Biochemist: The target is pyridoxal phosphate homeostasis protein: MIADRVAAVRERITRAAKRASRPPEKVTLLAVSKTFPPEAVREAYAAGVRDFGENRVQEAETKVPVLADLAKAGLHWHLVGHLQSNKARRAVALFEWIESLDGVDLARRLARVGEETARAVRALVQVDLAEEDAKSGLPEAELMAGLEAMRGLAPLRVEGLMVLPPYFDDPQAARPFFRRLRELRDQALAAGLLAGGELSMGMSHDLEVAVEEGATIVRVGTAIFGERPPREA

The starting nanobody, numbered sequentially along its chain, is: QVQLQESGGGLVQPGGSLRLSCAASGFTDSINSMRWYRQAPGEEREFVAFIHLKIGYTNYADSVKGRFTISRDNGKNTLYLQMNSLKPEDTAVYFCVAVVLASLRSWGQGTQVTVSS

Predicted complex (target, then binder):
Amino acid sequence: MIADRVAAVRERITRAAKRASRPPEKVTLLAVSKTFPPEAVREAYAAGVRDFGENRVQEAETKVPVLADLAKAGLHWHLVGHLQSNKARRAVALFEWIESLDGVDLARRLARVGEETARAVRALVQVDLAEEDAKSGLPEAELMAGLEAMRGLAPLRVEGLMVLPPYFDDPQAARPFFRRLRELRDQALAAGLLAGGELSMGMSHDLEVAVEEGATIVRVGTAIFGERPPREA
Amino acid sequence: QVQLQESGGGLVQPGGSLRLSCAASGFTDSINSMRWYRQAPGEEREFVAFIHLKIGYTNYADSVKGRFTISRDNGKNTLYLQMNSLKPEDTAVYFCVAVVLASLRSWGQGTQVTVSS
Repeated sequence: MIADRVAAVRERITRAAKRASRPPEKVTLLAVSKTFPPEAVREAYAAGVRDFGENRVQEAETKVPVLADLAKAGLHWHLVGHLQSNKARRAVALFEWIESLDGVDLARRLARVGEETARAVRALVQVDLAEEDAKSGLPEAELMAGLEAMRGLAPLRVEGLMVLPPYFDDPQAARPFFRRLRELRDQALAAGLLAGGELSMGMSHDLEVAVEEGATIVRVGTAIFGERPPREA
Repeated sequence: QVQLQESGGGLVQPGGSLRLSCAASGFTDSINSMRWYRQAPGEEREFVAFIHLKIGYTNYADSVKGRFTISRDNGKNTLYLQMNSLKPEDTAVYFCVAVVLASLRSWGQGTQVTVSS
């Protein structure tokens, strides 16, 4: 049952936060609902989840309107997958949060759309710490200059950072990535470059490690919804 | 400023091994990551290997995975590329690159590696 899985994930967060001497309420559980129908979102909402993540604008367009009653009641939608610039207007219409901001050009586009539609646009910059050619995200070396260039792009608010590390069988192997993202967040805050201190990091496999390293948002899919429906090869 | 000097290139037979060195000097505390690139005659520069100096993560081009290893001295400013099982297609000028937090890149002058019978 989704409710039981939500309770289990919250217990994992609570234990990890206590081990790190952090208040568990400082960690937001973001349920990643990609590939699941609106009914699954309603079940997780009834279990107390308020933050939901989608990877793709097209899929979100089929779900977000059907769940407008929950959005009015306090559900927050996050885009956690790559955002192409030509989908920026559609994304701003659907998502309160864009966690996958990966460049200054996209930031300018989002700010322009937010101004034209009179919508606040809240974002996290996704940082590419591995600097692999196929990875999304703003390269780490460009982060501080990029954040500086994003200053003053109202109504865009860059409220923190996000990372998606390589997959590791051992969750502890992700720890250096999470720690580095926290260090970059602290540097950017000290330089006046962020509107908030969010750290979106950690997923079903490694959320305890992420919480121990200071995550403020953990992005959990399979541990809440179960395995995604298989696609025939 | 960061200055880089590669060394260790040379002529080696197929199947052989070679270790390249990259000595970094100047404001080396500002270096966040280092890379090896290579450029064969008539080709564009291509990525070979990456190391993040703060987190220790390494990554490699598919063409060299399992044969090449990037590493550094403990507490030193020297980067290495251990190249094993060398093939003629590894023939290139190899460049060391240091990336500083302010999106500044420092390139070495390059060292020639030739793999030939």

Structural biologist: Every structure and outcome here reflects a computed prediction of the interface, not a laboratory measurement.

Biochemist: What does F50I+A102S do to the binder in round one?

Structural biologist: Predicted binding is greatly reduced, so the starting design remains the template. Binder F50, in CDR2, rests against target A130 and E131, while A102, in CDR3, only grazes target A141. Isoleucine may cover that loop less well than a flat ring, but the variant cannot be placed reliably, and either substitution could be responsible.

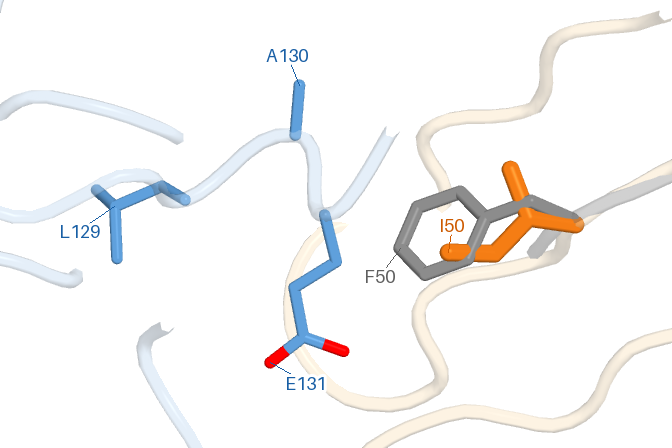
F50I beside target L129, A130 and E131, with the old side chain gray, the new one orange and target residues blue. Each close-up shows one of several predicted models, with close polar atoms joined by dashes; the text counts only contacts that most of the models share.

Biochemist: And N32E+Y57V+S103F in round two?

Structural biologist: That is expected to hurt badly, leaving no dependable binding arrangement. In the template, CDR1's N32 hydrogen-bonds to target E140 and R180, and CDR3's S103 to the backbone of target A141 and E142. CDR2's Y57 lies against target A130, P166, F168 and F177 and hydrogen-bonds to E132. Valine probably cannot span that patch, glutamate may repel E140, and phenylalanine lacks serine's hydroxyl.

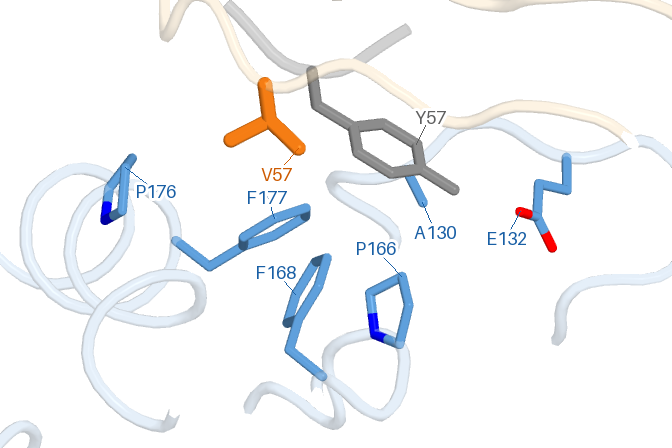
Y57V with target A130, E132, P166, F168 and F177.

Biochemist: How does round three, H52V+Y57V+S103K, fare?

Structural biologist: Predicted binding falls sharply. Besides changing binder Y57 and S103 again, this removes CDR2's H52, which hydrogen-bonds to target E140 and leans on R180. A valine side chain cannot make that bond. The variant's placement is uncertain, and the three effects cannot be separated.

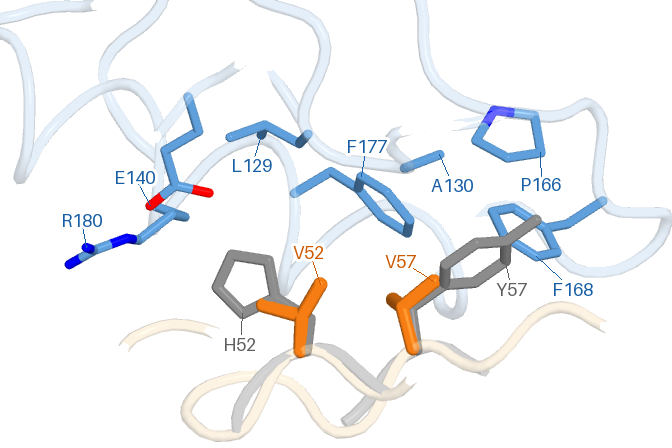
Y57V and H52V laid onto the template's pose, near target E140, P166, F168, F177 and R180.

Biochemist: What about N32L+K54I in round four?

Structural biologist: Predicted binding is improved, and this becomes the template. Binder position 32 trades its hydrogen bonds for packing against target E140 and A141. In CDR2, I54 touches target R180 as the lysine did, but without placing one positive charge beside another. The new packing, the relief of repulsion or both could explain the gain.

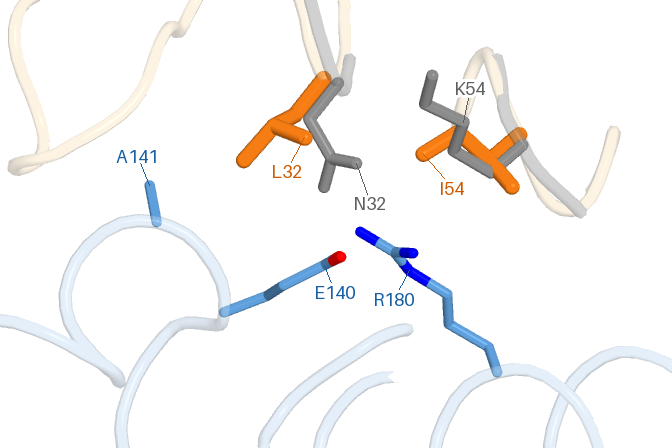
N32L and K54I with target E140, A141 and R180.

Biochemist: Round five is N59E+V100I. What happens?

Structural biologist: The pair is expected to hurt and is dropped. CDR2's N59 brushes target A130, E131 and E132, whereas the new glutamate keeps no consistent contact, perhaps because that acidic loop repels it. CDR3's position 100 only skims target A141 with either side chain.

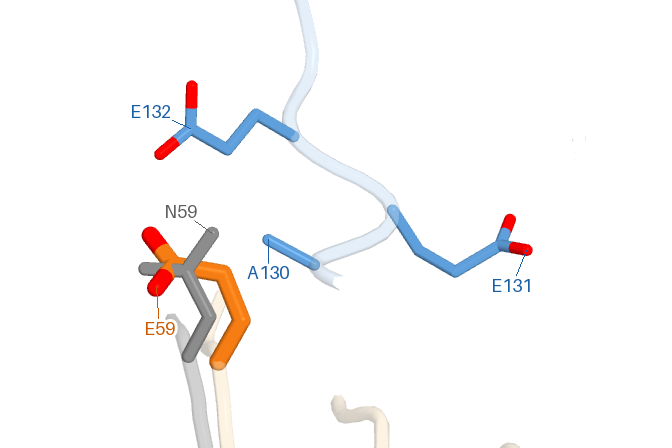
N59E beside target A130, E131 and E132.

Biochemist: And I55V+Y57K in round six?

Structural biologist: Predicted binding is much reduced. CDR2's I55 nestles among target L129, P176, F177 and R180, next to the patch that binder Y57 covers. The variant sits differently, and neither replacement holds on to the target. A shorter side chain and a charged one plausibly suit this largely nonpolar surface poorly.

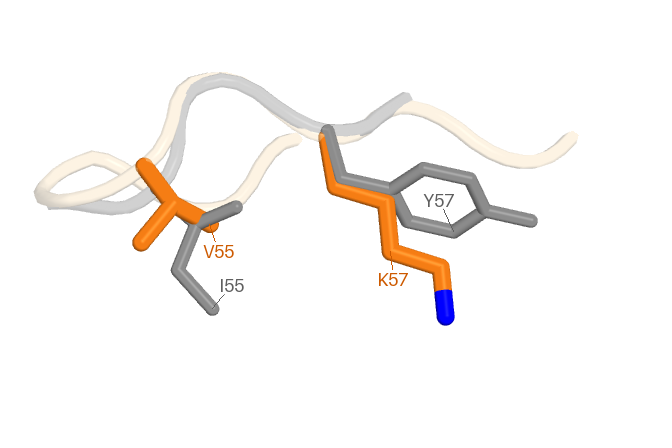
Y57K and I55V with the old binder laid onto the new pose, and no target residue close enough to draw.

Biochemist: What does I55W+Y57W give in round seven?

Structural biologist: A large loss in predicted binding, with no trustworthy placement. Both binder positions remain hydrophobic, so that alone seems insufficient. Two tryptophans may be too bulky around target F177, which both original residues touch.

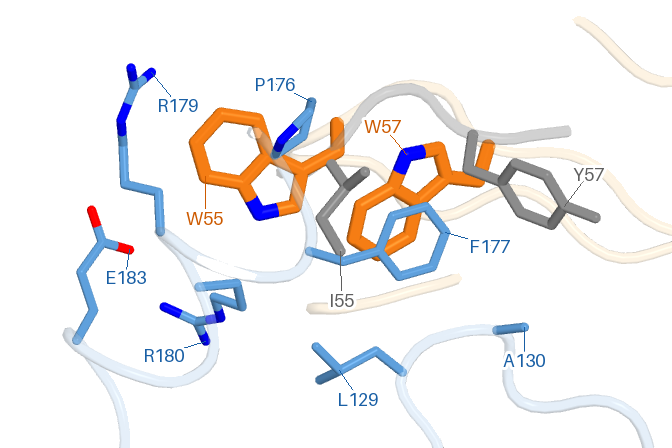
Y57W and I55W with target L129, A130, P176, F177 and R180.

Biochemist: Round eight changes CDR3 with V99S+S103A+L104A. What follows?

Structural biologist: The set is expected to help, and all three enter the template. Binder V99 only grazed target A141, while S99 hydrogen-bonds to target E131. Binder A103 gives up serine's contacts with target A141 and E142, and position 104 has no lasting contact before or after. Elsewhere, hydrogen bonds appear from binder S33 to target E131, binder R35 to E131's backbone, and binder N59 to target E132. Closer engagement of the acidic loop may outweigh the losses, though no single substitution can take the credit.

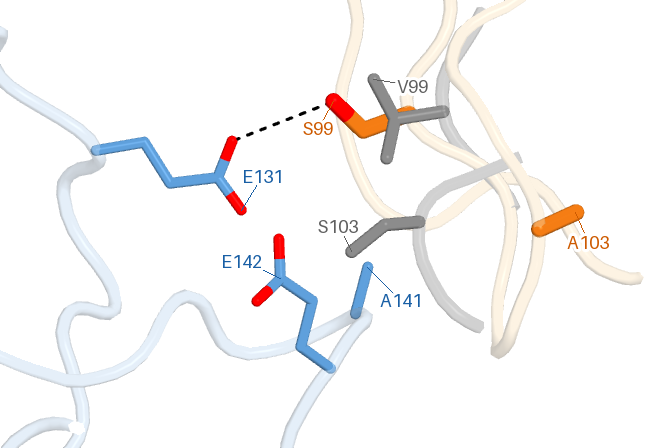
S103A and V99S with target E131, A141 and E142.

Biochemist: What about S33N+L101T in round nine?

Structural biologist: Predicted binding is essentially unchanged, so the template stays. In CDR1, asparagine preserves serine's hydrogen bond to target E131, and CDR3's position 101 still just brushes target A141. Binder S99 loses its bond to E131, which suggests that this bond is dispensable here.

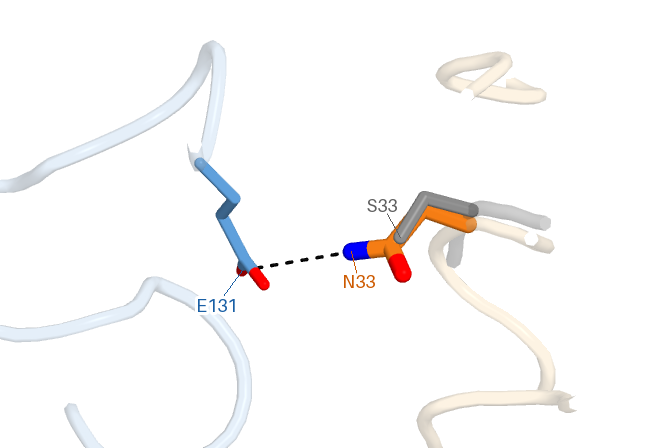
S33N beside target E131.

Biochemist: And round ten, I54E+I55Y?

Structural biologist: It is expected to hurt severely. Glutamate could in principle pair with target R180, which binder I54 touches, but no reliable arrangement emerges to support that. Tyrosine may be too large for the space binder I55 fills by target L129, P176 and F177, although either substitution could be at fault.

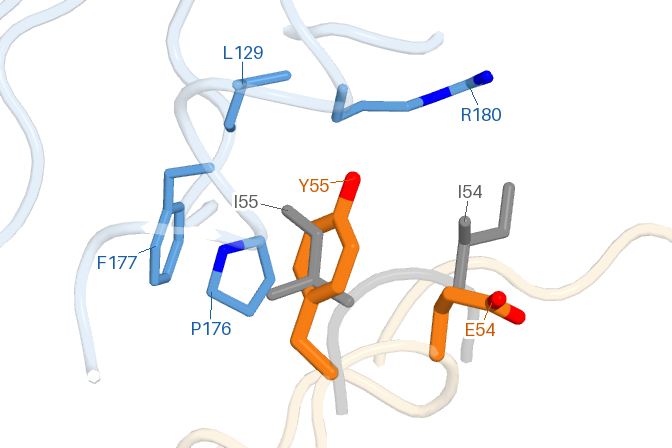
I55Y and I54E with target L129, P176, F177 and R180.

Biochemist: How does L32I+S33G+I55M do in round eleven?

Structural biologist: It makes little difference to predicted binding and is not carried forward. Binder I32 keeps leucine's contacts with target E140 and A141, and binder M55 still meets target L129, P176, F177 and R180. Both sites seem to accept another nonpolar side chain of similar size. Glycine at binder position 33 loses the hydrogen bond to target E131, with no evident net cost.

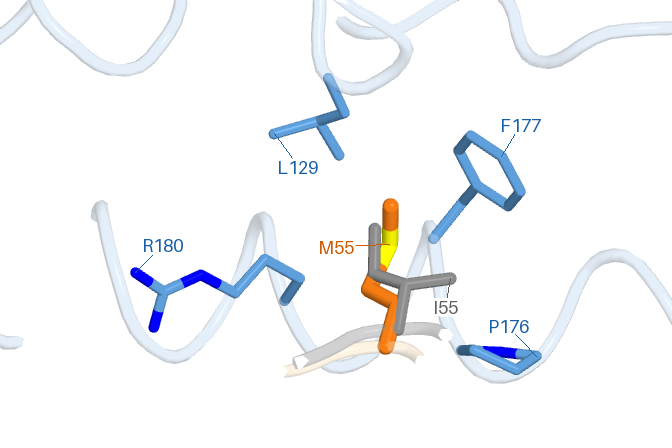
I55M among target L129, P176, F177 and R180.

Biochemist: Round twelve is R35L+Y57Q. What is the result?

Structural biologist: Predicted binding drops steeply, and the binder's position becomes uncertain. In the template, CDR1's R35 forms a salt bridge with target E131 and hydrogen-bonds to its backbone. Leucine's side chain can do neither, while glutamine lacks the ring that binder Y57 sets against target P166, F168 and F177. Both losses could matter.

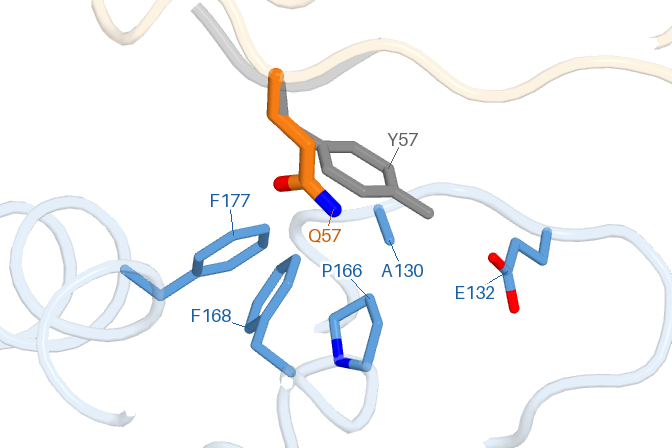
Y57Q laid onto the template's pose, with target A130, E132, P166, F168 and F177.

Biochemist: And Y57W+S99F in round thirteen?

Structural biologist: Predicted binding is greatly reduced. Binder W57 covers the same patch as tyrosine, but hydrogen-bonds to target A130's backbone instead of E132. Binder F99 loses serine's bond to target E131. Binder S33 and R35 also lose hydrogen bonds to E131, and F50 leaves target A130. New contacts from binder H52 to target E140 and binder N59 to E131's backbone apparently do not compensate. Added bulk at either position may disturb the fit along the acidic loop.

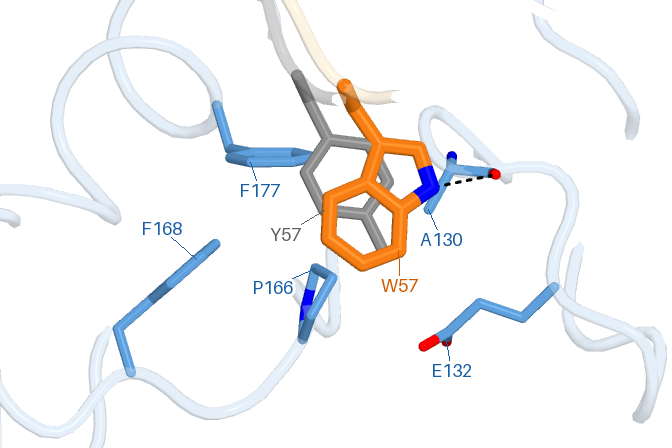
Y57W with target A130, E132, P166, F168 and F177.

Biochemist: What does L101T+A102N do in round fourteen?

Structural biologist: Predicted binding is improved, and both join the template. Binder N102 retains alanine's backbone-to-backbone hydrogen bond with target A141 and adds a bond to the backbone of A145. Binder T101, like the leucine, only skims A141. The hydrogen bonds that binder S33, R35 and N59 gained in round eight disappear. The extra hold on the target helix is a plausible explanation, but A102N is never tested alone.

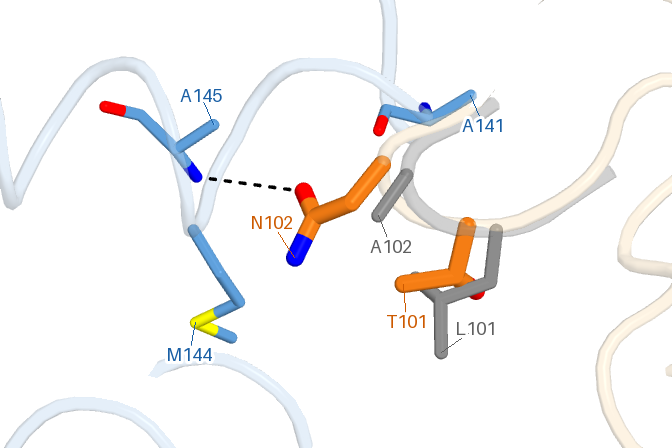
A102N and L101T with target A141, M144 and A145.

Biochemist: Which design is best overall?

Structural biologist: That one, carrying N32L+K54I+V99S+L101T+A102N+S103A+L104A. Its interface is modelled with confidence, and its predicted binding is far better than the starting design's. Its sequence is: QVQLQESGGGLVQPGGSLRLSCAASGFTDSILSMRWYRQAPGEEREFVAFIHLIIGYTNYADSVKGRFTISRDNGKNTLYLQMNSLKPEDTAVYFCVASVTNAARSWGQGTQVTVSS

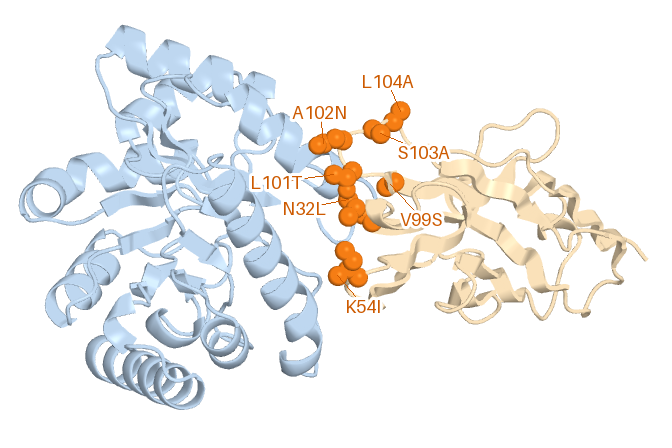
The whole final complex, with the target pale blue, the binder pale orange and side chains that differ from the start as orange spheres.

Biochemist: So what does this target want from a binder?

Structural biologist: The predictions favor a CDR2 that fits the nonpolar surface around target F177, with isoleucine or methionine at binder position 55 and tyrosine at 57, whose ring packs while it hydrogen-bonds to target E132. Along the acidic loop, they favor aromatic binder F50 and positive charge: binder R35 and R105 both form salt bridges with target E131 in the final model. Around target E140 and R180, they favor aliphatic side chains at binder 32 and 54, with H52 supplying a hydrogen bond. Asparagine at binder 102 reaches the helix backbone at target A141 and A145.

They argue against replacing binder Y57, putting valine or an aromatic at 55, introducing glutamate at 32, 54 or 59, and adding bulk at 99. Variants lacking binder R35, F50 or H52 also fare poorly. Every round combines substitutions, so each preference for a single position remains an inference.